The target is FeoA1 from Rhodospirillales.

Target sequence: MTHQELDGIVTLADLLPSQEAEIVRIETDDTVFKRRMQSLGVVLGTRVSLHRSAPLGDPRIYTLMGYSLGLRNAEARQIRVRVK

Starting nanobody, numbered sequentially rather than by an antibody scheme: QVKLEESGGGSVQAGGSLRLSCAASGHIRRIYAMGWFRQVPGKEREGVARIRTGDGRTWYADSVRDRFTISQDNAKNTVYLQMNSLKLEDTAIYYCTLEEVIDERYGILKEVWGQGTQVTVSS

The predicted pose of the binder on its target:
């Protein structure tokens, strides 16, 4: 268990429908993925929530900054968020 | 930009039928899925039906299963919602949605919403 789990930090893929969270960081060795996510607004402090229309589990649709993005669970696990 | 245009809304007596249409236009990379949501004023939007455009796999909310049918015309980037045996509780604004693939490498989707069309079911 990491100290991050003790501080309310989970992966984006762990987010529940009732939860709102804030982007903390992208943890990946894939610099192309990191840059792509940042270009889409996945940056420190961005609010994110799970969109209710993502009922089948993978990919899931998240709401950020007034728009919605679908991400595979494998990709979403690389994004750390703080549940509010 | 992708644009969605809904049509076919209106008023109908309970037990009646309506068919909604939604045409996608503009610069579209690849459509992953299209679908319908509805919203009763003062309540949260709820999913109604969804079709994965590549293979035609469908999903329906329990409240509409066996009464509503989603279908597609891929040549026209259009989906339809056939609504049969309509009930008072089906009264809502119906929104078309589209999931566009914006990054094939990472499987990133962008969800686009239409402006909505009113469906009113009366007794």
């Amino acid at each position: 268990m990491t100290h991050q789990e003790l501080d309310g930090i989970v992966t984006l893929a762990d987010l529940l429908p009732s939860q709102e969270a804030e982007i903390v960081r992208i943890e990946t060795d894939d610099t192309v993925f990191k840059r792509r996510m940042q270009s889409l607004g996945v940056v420190l402090g961005t609010r994110v929530s799970l969109h209710r229309s993502a009922p089948l589990g993978d990919p899931r649709i998240y709401t950020l900054m007034g728009y919605s993005l679908g991400l595979r669970n494998a990709e979403a696990r690389q994004i750390r968020v703080r549940v509010k | 930009q992708v644009k969605l245009e809904e049509s076919g809304g209106g008023s109908v007596q309970a037990g009646g039928s309506l068919r909604l249409s939604c045409a996608a236009s503009g610069h579209i990379r690849r459509i992953y899925a299209m679908g319908w949501f509805r919203q009763v004023p003062g309540k949260e939007r709820e999913g109604v039906a969804r079709i994965r455009t590549g293979d035609g796999r469908t999903w329906y909310a329990d409240s509409v299963r066996d009464r509503f049918t989603i279908s597609q015309d891929n040549a026209k980037n259009t989906v339809y919602l056939q609504m049969n045996s309509l009930k008072l509780e089906d009264t809502a604004i119906y929104y078309c949605t589209l999931e566009e693939v914006i990054d094939e490498r990472y499987g990133i989707l962008k969800e686009v919403w239409g402006q909505g069309t009113q469906v009113t079911v009366s007794s």

All structures and effects described here were computed with a structural model, so they are plausible predictions that no experiment has checked.

The first variant made the binder replacements R29->Y + I102->R + K110->Y, and predicted binding was reduced. In the binder's CDR3 loop, I102 had rested against target L40 and made a backbone hydrogen bond to target R36. Arginine only grazed R36, perhaps because like charges repel. Binder Y110 found target L40 and L69, but nearby I108 lost target L71. Position 29, in CDR1, had no lasting contact either way. The starting design was kept.

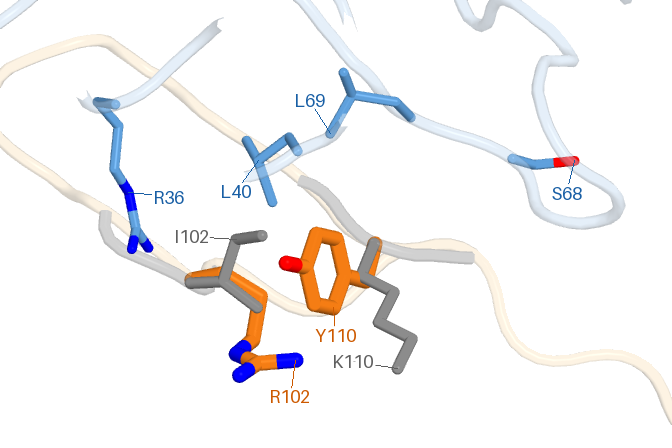
Binder replacements I102->R + K110->Y, with old side chains in gray, new ones in orange, and target R36, L40, S68 and L69 in blue. Throughout, dashed lines are the polar contacts of just the one model drawn; the discussion ignores those that don't recur across predictions.

Next came E111->V alone, in CDR3, and predicted affinity rose. Valine preserved the contact with target I61 and the backbone-to-backbone hydrogen bond with target S68, and it also packed against S68. A compact nonpolar side chain probably suits the surface of these strands better than a charged one. Elsewhere, binder W59 reached target L56, while framework residues E44 and W113 gained hydrogen bonds to target S18 and S68, respectively. This became the best design so far.

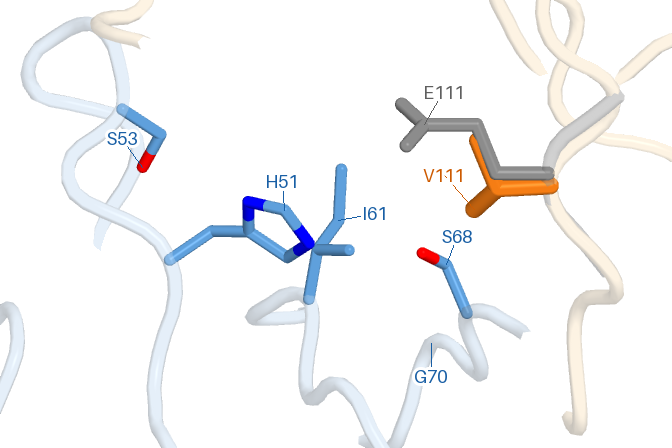
E111->V beside target I61, S68 and G70.

With V111->T, the predicted effect was negative. Threonine held on to target S68, backbone bond included, but lost target I61. It has nearly the shape of valine, with a hydroxyl in place of a methyl group, so the added polarity was the likely problem. Valine stayed.

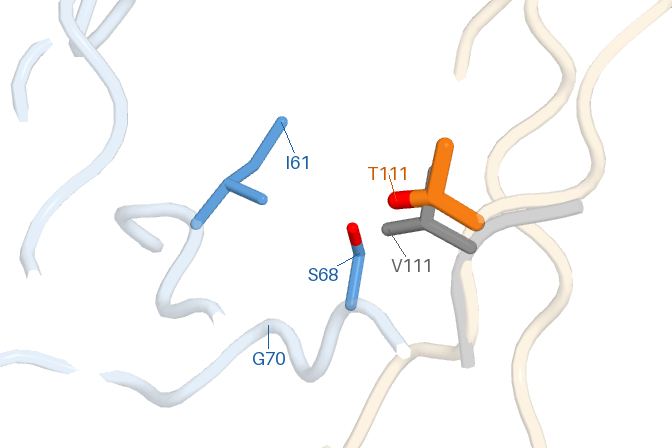
V111->T with target I61, S68 and G70.

The variant G54->A + G107->L + K110->I came out ahead in the prediction. In CDR3, G107 and K110 had only skimmed the target. Now L107 lay against target P59 and R72, and I110 against target Y67, while A54 in CDR2 remained out of steady contact. The added nonpolar packing plausibly explains the gain, though no single replacement can take the credit. All three were carried forward.

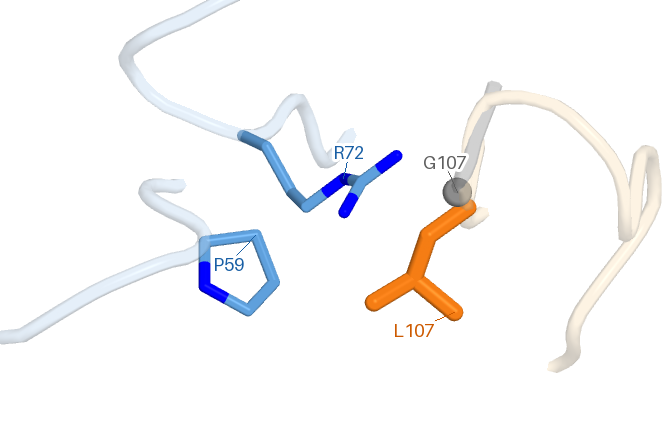
G107->L next to target P59 and R72.

For R105->Y + Y106->Q + V111->P, all in CDR3, predicted affinity fell sharply. The model could not place this variant reliably, so only the old contacts offer clues. Binder Y106 had nestled among target D30, V32, F33 and E75, hydrogen bonding to D30 and the F33 backbone. Glutamine lacks its ring, and proline at binder position 111 has no backbone NH, which may have disrupted the pairing with target S68. The variant was dropped.

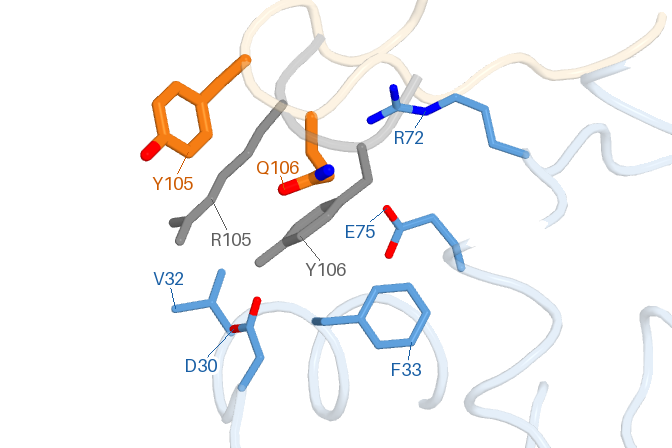
R105->Y + Y106->Q laid onto the earlier design's pose, near target D30, V32, F33, R72 and E75.

R50->D + Y106->P + I108->V came out behind the best design so far in the prediction. Binder P106 still touched target F33 and E75 but lacked the tyrosine's hydrogen bonds. The shorter V108 retained target M37 and L71 and no longer reached L40, and D50 in CDR2 made no steady contact. Either CDR3 loss could have contributed, and none of the replacements was kept.

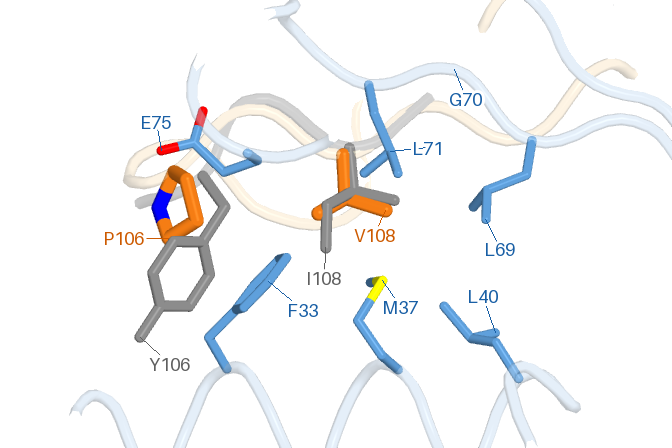
Y106->P + I108->V among target F33, M37, L40, L71 and E75.

Predicted binding with R50->I + R52->K + E99->W was improved. The old residues had made little or no contact. In CDR2, I50 now met target P55 and K52 met target L56, while W99 in CDR3 spread across target P55, L56 and I61. Binder F37 also reached P55, and hydrogen bonds formed from the binder G47 backbone to target S53 and from binder W59 to the P55 backbone. Together, the replacements seem to have given this nonpolar stretch of target loop a closer, less charged cradle. This variant became the best design so far.

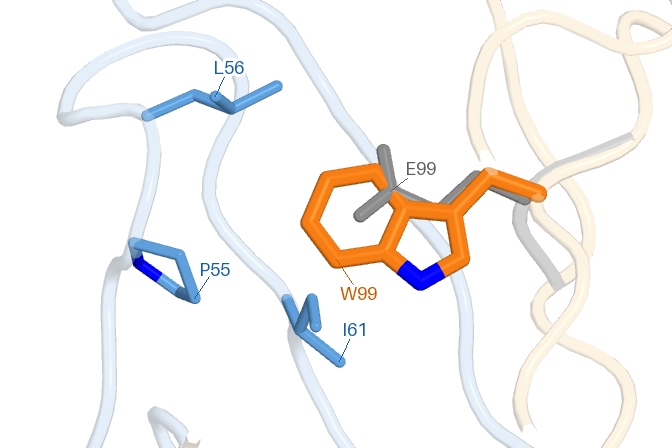
E99->W facing target P55, L56 and I61.

Restoring three starting residues, W99->E + L107->G + V111->E, had a strongly negative predicted effect. Binder E99 merely brushed target I61, G107 gave up the packing against target R72, and E111 retained only its backbone bond with target S68. This fits the idea that the surface around target I61 prefers nonpolar partners to carboxylates. The reversions were discarded.

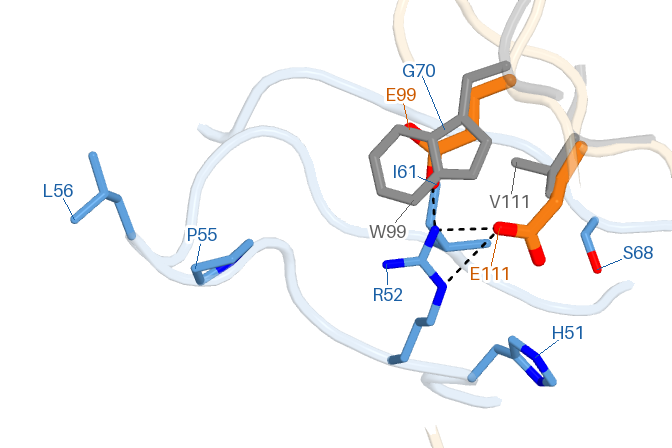
W99->E + V111->E with target P55, L56, I61 and S68.

With R105->L + L109->K + I110->M in CDR3, predicted affinity fell. Leucine at 105 could not maintain the salt bridge to target D30. Binder K109 kept its backbone bond with target G70 but lost the leucine's packing against target P59 and G70. Binder M110 touched target L69 as well as Y67, which apparently did not make up for those losses, and the variant was set aside.

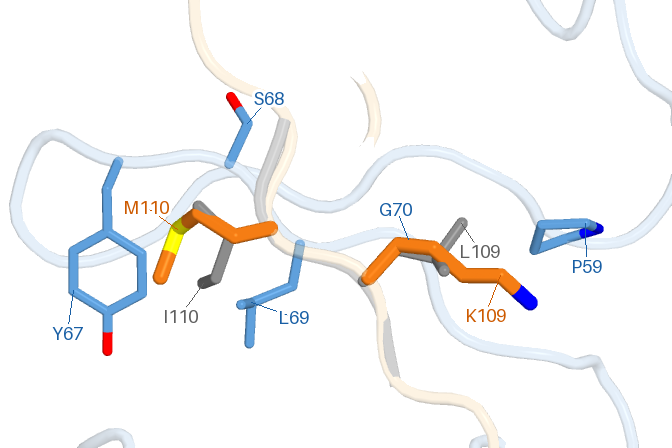
L109->K + I110->M alongside target P59, Y67, L69 and G70.

D103->N + Y106->F + L109->H came out far behind in the prediction. Neutral N103 lost the salt bridge to target R36. Without a hydroxyl, binder F106 lost the hydrogen bonds to target D30 and the F33 backbone, though it still touched both residues. Binder H109 kept its backbone bond to target G70, but neighboring I108 lost target M37 and L40. Small chemical changes may together have loosened much of CDR3, and none was retained.

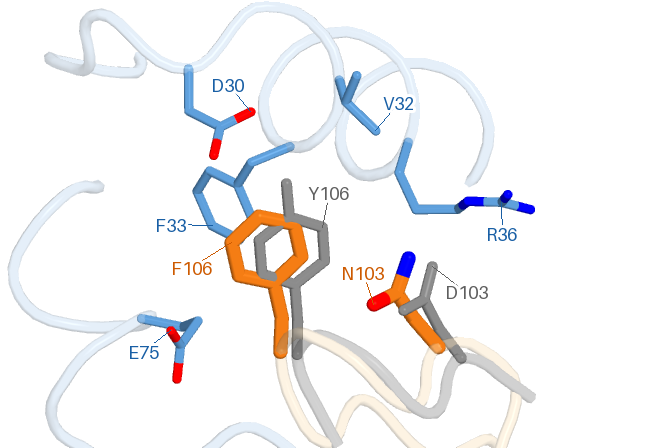
D103->N + Y106->F near target D30, V32, F33, R36 and E75.

After D103->Y + I108->S + I110->W, predicted binding was greatly reduced. Both new aromatic rings found partners: Y103 lay against target V32, F33 and R36, and W110 against target L40, Y67 and L69. However, the salt bridge to R36 was gone, and the small, polar S108 hardly engaged the patch of target M37, L40 and L71 that isoleucine had covered. Extra packing nearby seems to have been a poor substitute, and the best design so far stood.

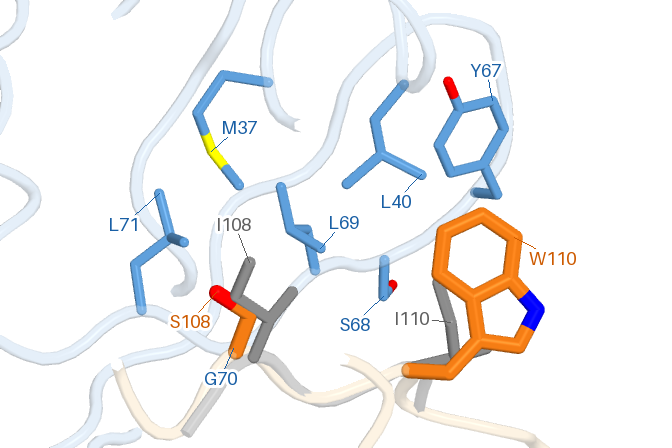
I108->S + I110->W with target M37, L40, Y67, L69 and L71.

The predicted effect of I50->R + L107->G + I110->V was negative. The old side chains had packed against target P55, R72 and Y67, respectively, whereas their replacements made only glancing contacts. The binder's framework also slipped, with F37 losing target H51 and P55 and G47 losing its bond to target S53. Shorter CDR3 side chains and a restored charge in CDR2 may each have played a part. The variant was not kept.

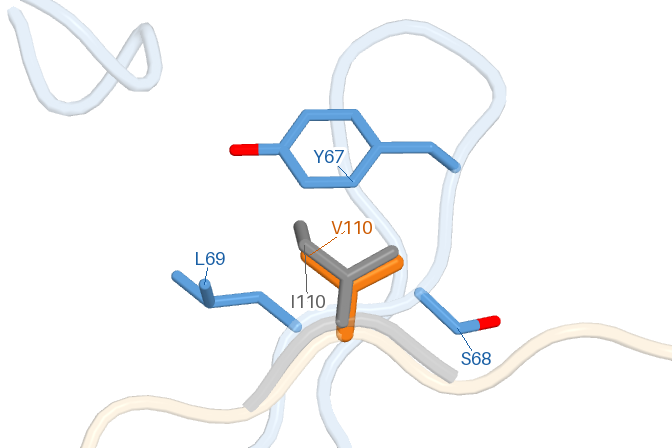
I110->V beside target Y67, S68 and L69.

The single replacement L107->T left predicted binding essentially unchanged. Threonine leaned on target R72 as leucine had, although binder I108 lost its contact with target L40. Position 107 therefore appears to tolerate a smaller, more polar side chain that still reaches R72. Leucine remained in place.

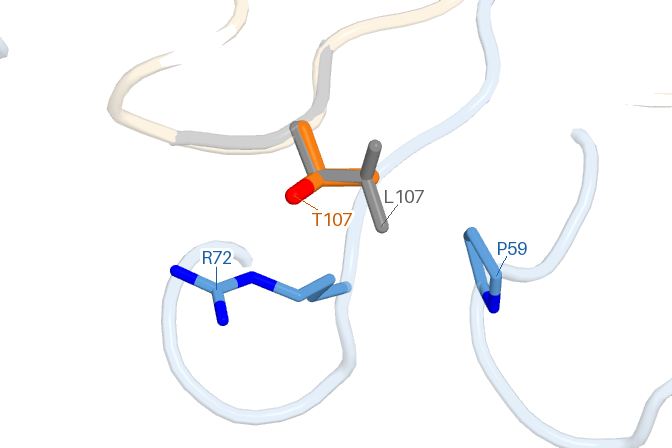
L107->T with target P59 and R72.

For K52->N + L107->F + L109->F, predicted affinity fell steeply. Binder N52 lost target L56, but F107 still met target R72, and F109 kept the leucine's contacts while adding target I61. The contacts do not explain so large a drop. All three replacements were discarded.

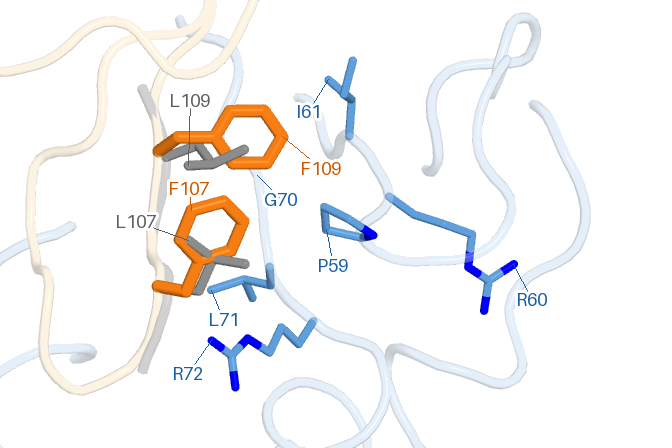
L107->F + L109->F near target P59, I61, G70 and R72.

W99->D + D103->E + L107->F reduced predicted binding. Binder E103 preserved the salt bridge to target R36, and F107 packed against target P59 and R72. The clearest loss was at position 99, where the short, charged aspartate made none of the tryptophan's contacts with target P55, L56 and I61. Binder F37 also let go of P55. Uncovering that surface is a likely cause, though it was not tested alone, and the variant was dropped.

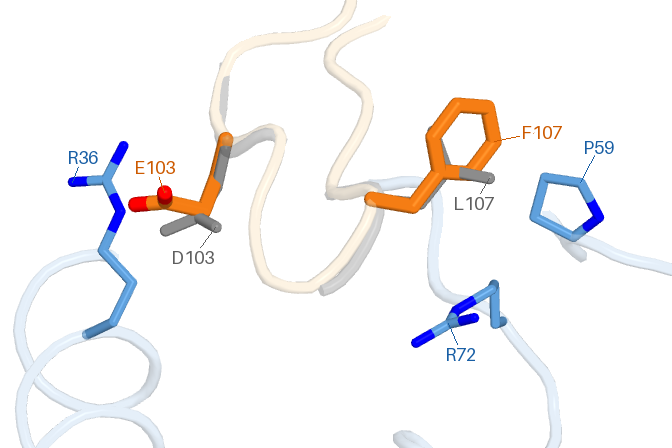
D103->E + L107->F with target R36, P59 and R72.

With R105->Q + L109->P + I110->V, the predicted effect was strongly negative. No dependable bound arrangement emerged, so the new contacts are unknown. Binder L109 had paired its backbone with target G70, an interaction that proline could well disrupt. Glutamine also removed the charge that had paired with target D30, and valine shortened the side chain facing target Y67. None was carried forward.

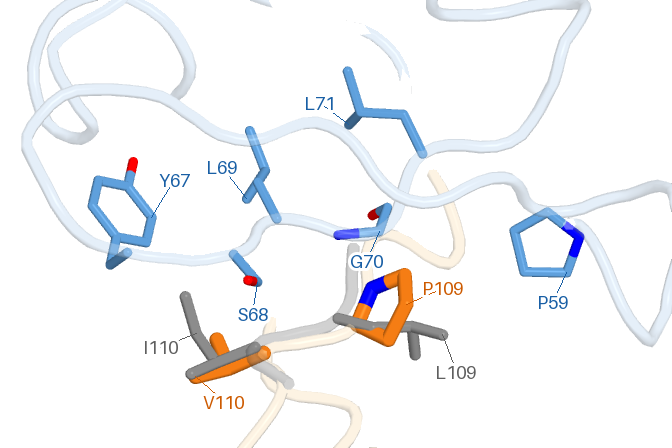
L109->P + I110->V laid onto the earlier design's pose, beside target P59 and Y67 through L71.

On its own, I108->Y came out far behind in the prediction. Tyrosine kept target M37 and L71 and reached F33 and R36, but lost L40. Meanwhile, binder Y106 lost its contact with target V32 and its hydrogen bond to the F33 backbone. The ring was probably too bulky for this spot between helix and strand, and unsettled its neighbor. Isoleucine stayed.

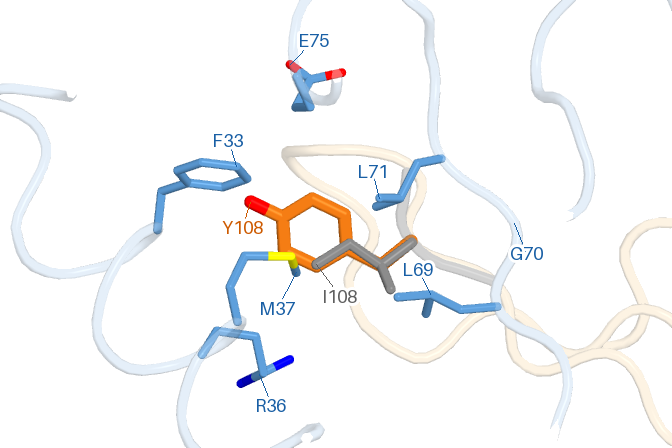
I108->Y among target F33, R36, M37 and L71.

In CDR2, W59->F made no appreciable difference to predicted binding. Phenylalanine lacks the tryptophan's ring NH and lost the hydrogen bond to the target P55 backbone, but it touched both P55 and L56. Binder F37 and W99 lost P55, and binder G47 lost its bond to target S53. These interactions were apparently dispensable or offset by the new packing. Tryptophan was retained.

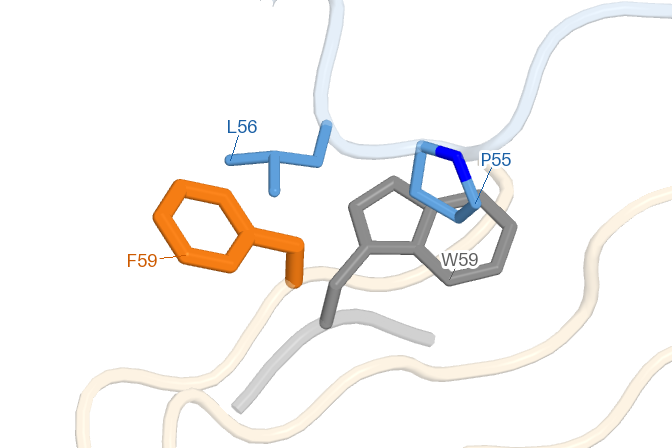
W59->F beside target P55 and L56.

The best design overall carried R50->I + R52->K + G54->A + E99->W + G107->L + K110->I + E111->V. It came out far ahead of the starting nanobody in the prediction, with a confidently modelled interface.

Final sequence: QVKLEESGGGSVQAGGSLRLSCAASGHIRRIYAMGWFRQVPGKEREGVAIIKTADGRTWYADSVRDRFTISQDNAKNTVYLQMNSLKLEDTAIYYCTLWEVIDERYLILIVVWGQGTQVTVSS

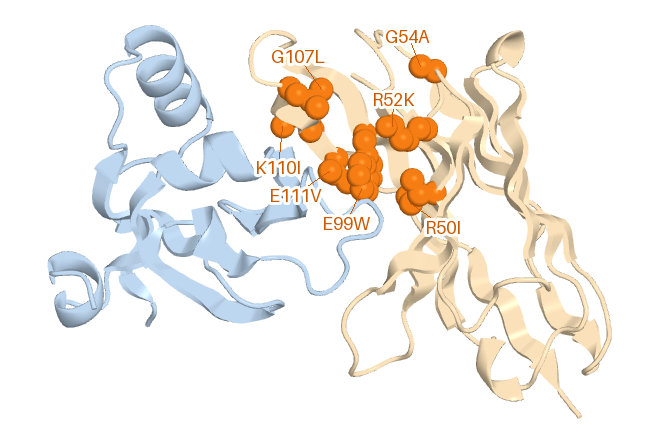
The whole final complex, with the target in pale blue, the binder in pale orange, and side chains that differ from the start as orange spheres.

Against this target, the predictions favor a CDR3 that runs along the target's strand, with binder positions 109 and 111 making backbone hydrogen bonds to target G70 and S68. The clearest side-chain preferences, each tested alone, are nonpolar valine over glutamate or threonine at 111, beside target I61, and isoleucine over tyrosine at 108, against target M37, L40 and L71.

Evidence from combined replacements favors nonpolar cover for target P55, L56 and I61, supplied by binder W99 and I50 with K52 alongside. It also supports binder L109 against target P59 and binder I110 against target Y67. Around the target's helix, the favored partners are more polar: an acid at binder 103 for target R36, arginine at 105 for target D30, and tyrosine at 106 for hydrogen bonds to D30 and the F33 backbone. There is some freedom at binder 107, where leucine and threonine fared alike, and at 59, where tryptophan and phenylalanine did.

The predictions argue against acidic side chains at binder 99 or 111, proline at 109 or 111, and shrinking or enlarging I108. They also disfavor giving up the polar interactions near the helix, even when a variant gains packing elsewhere.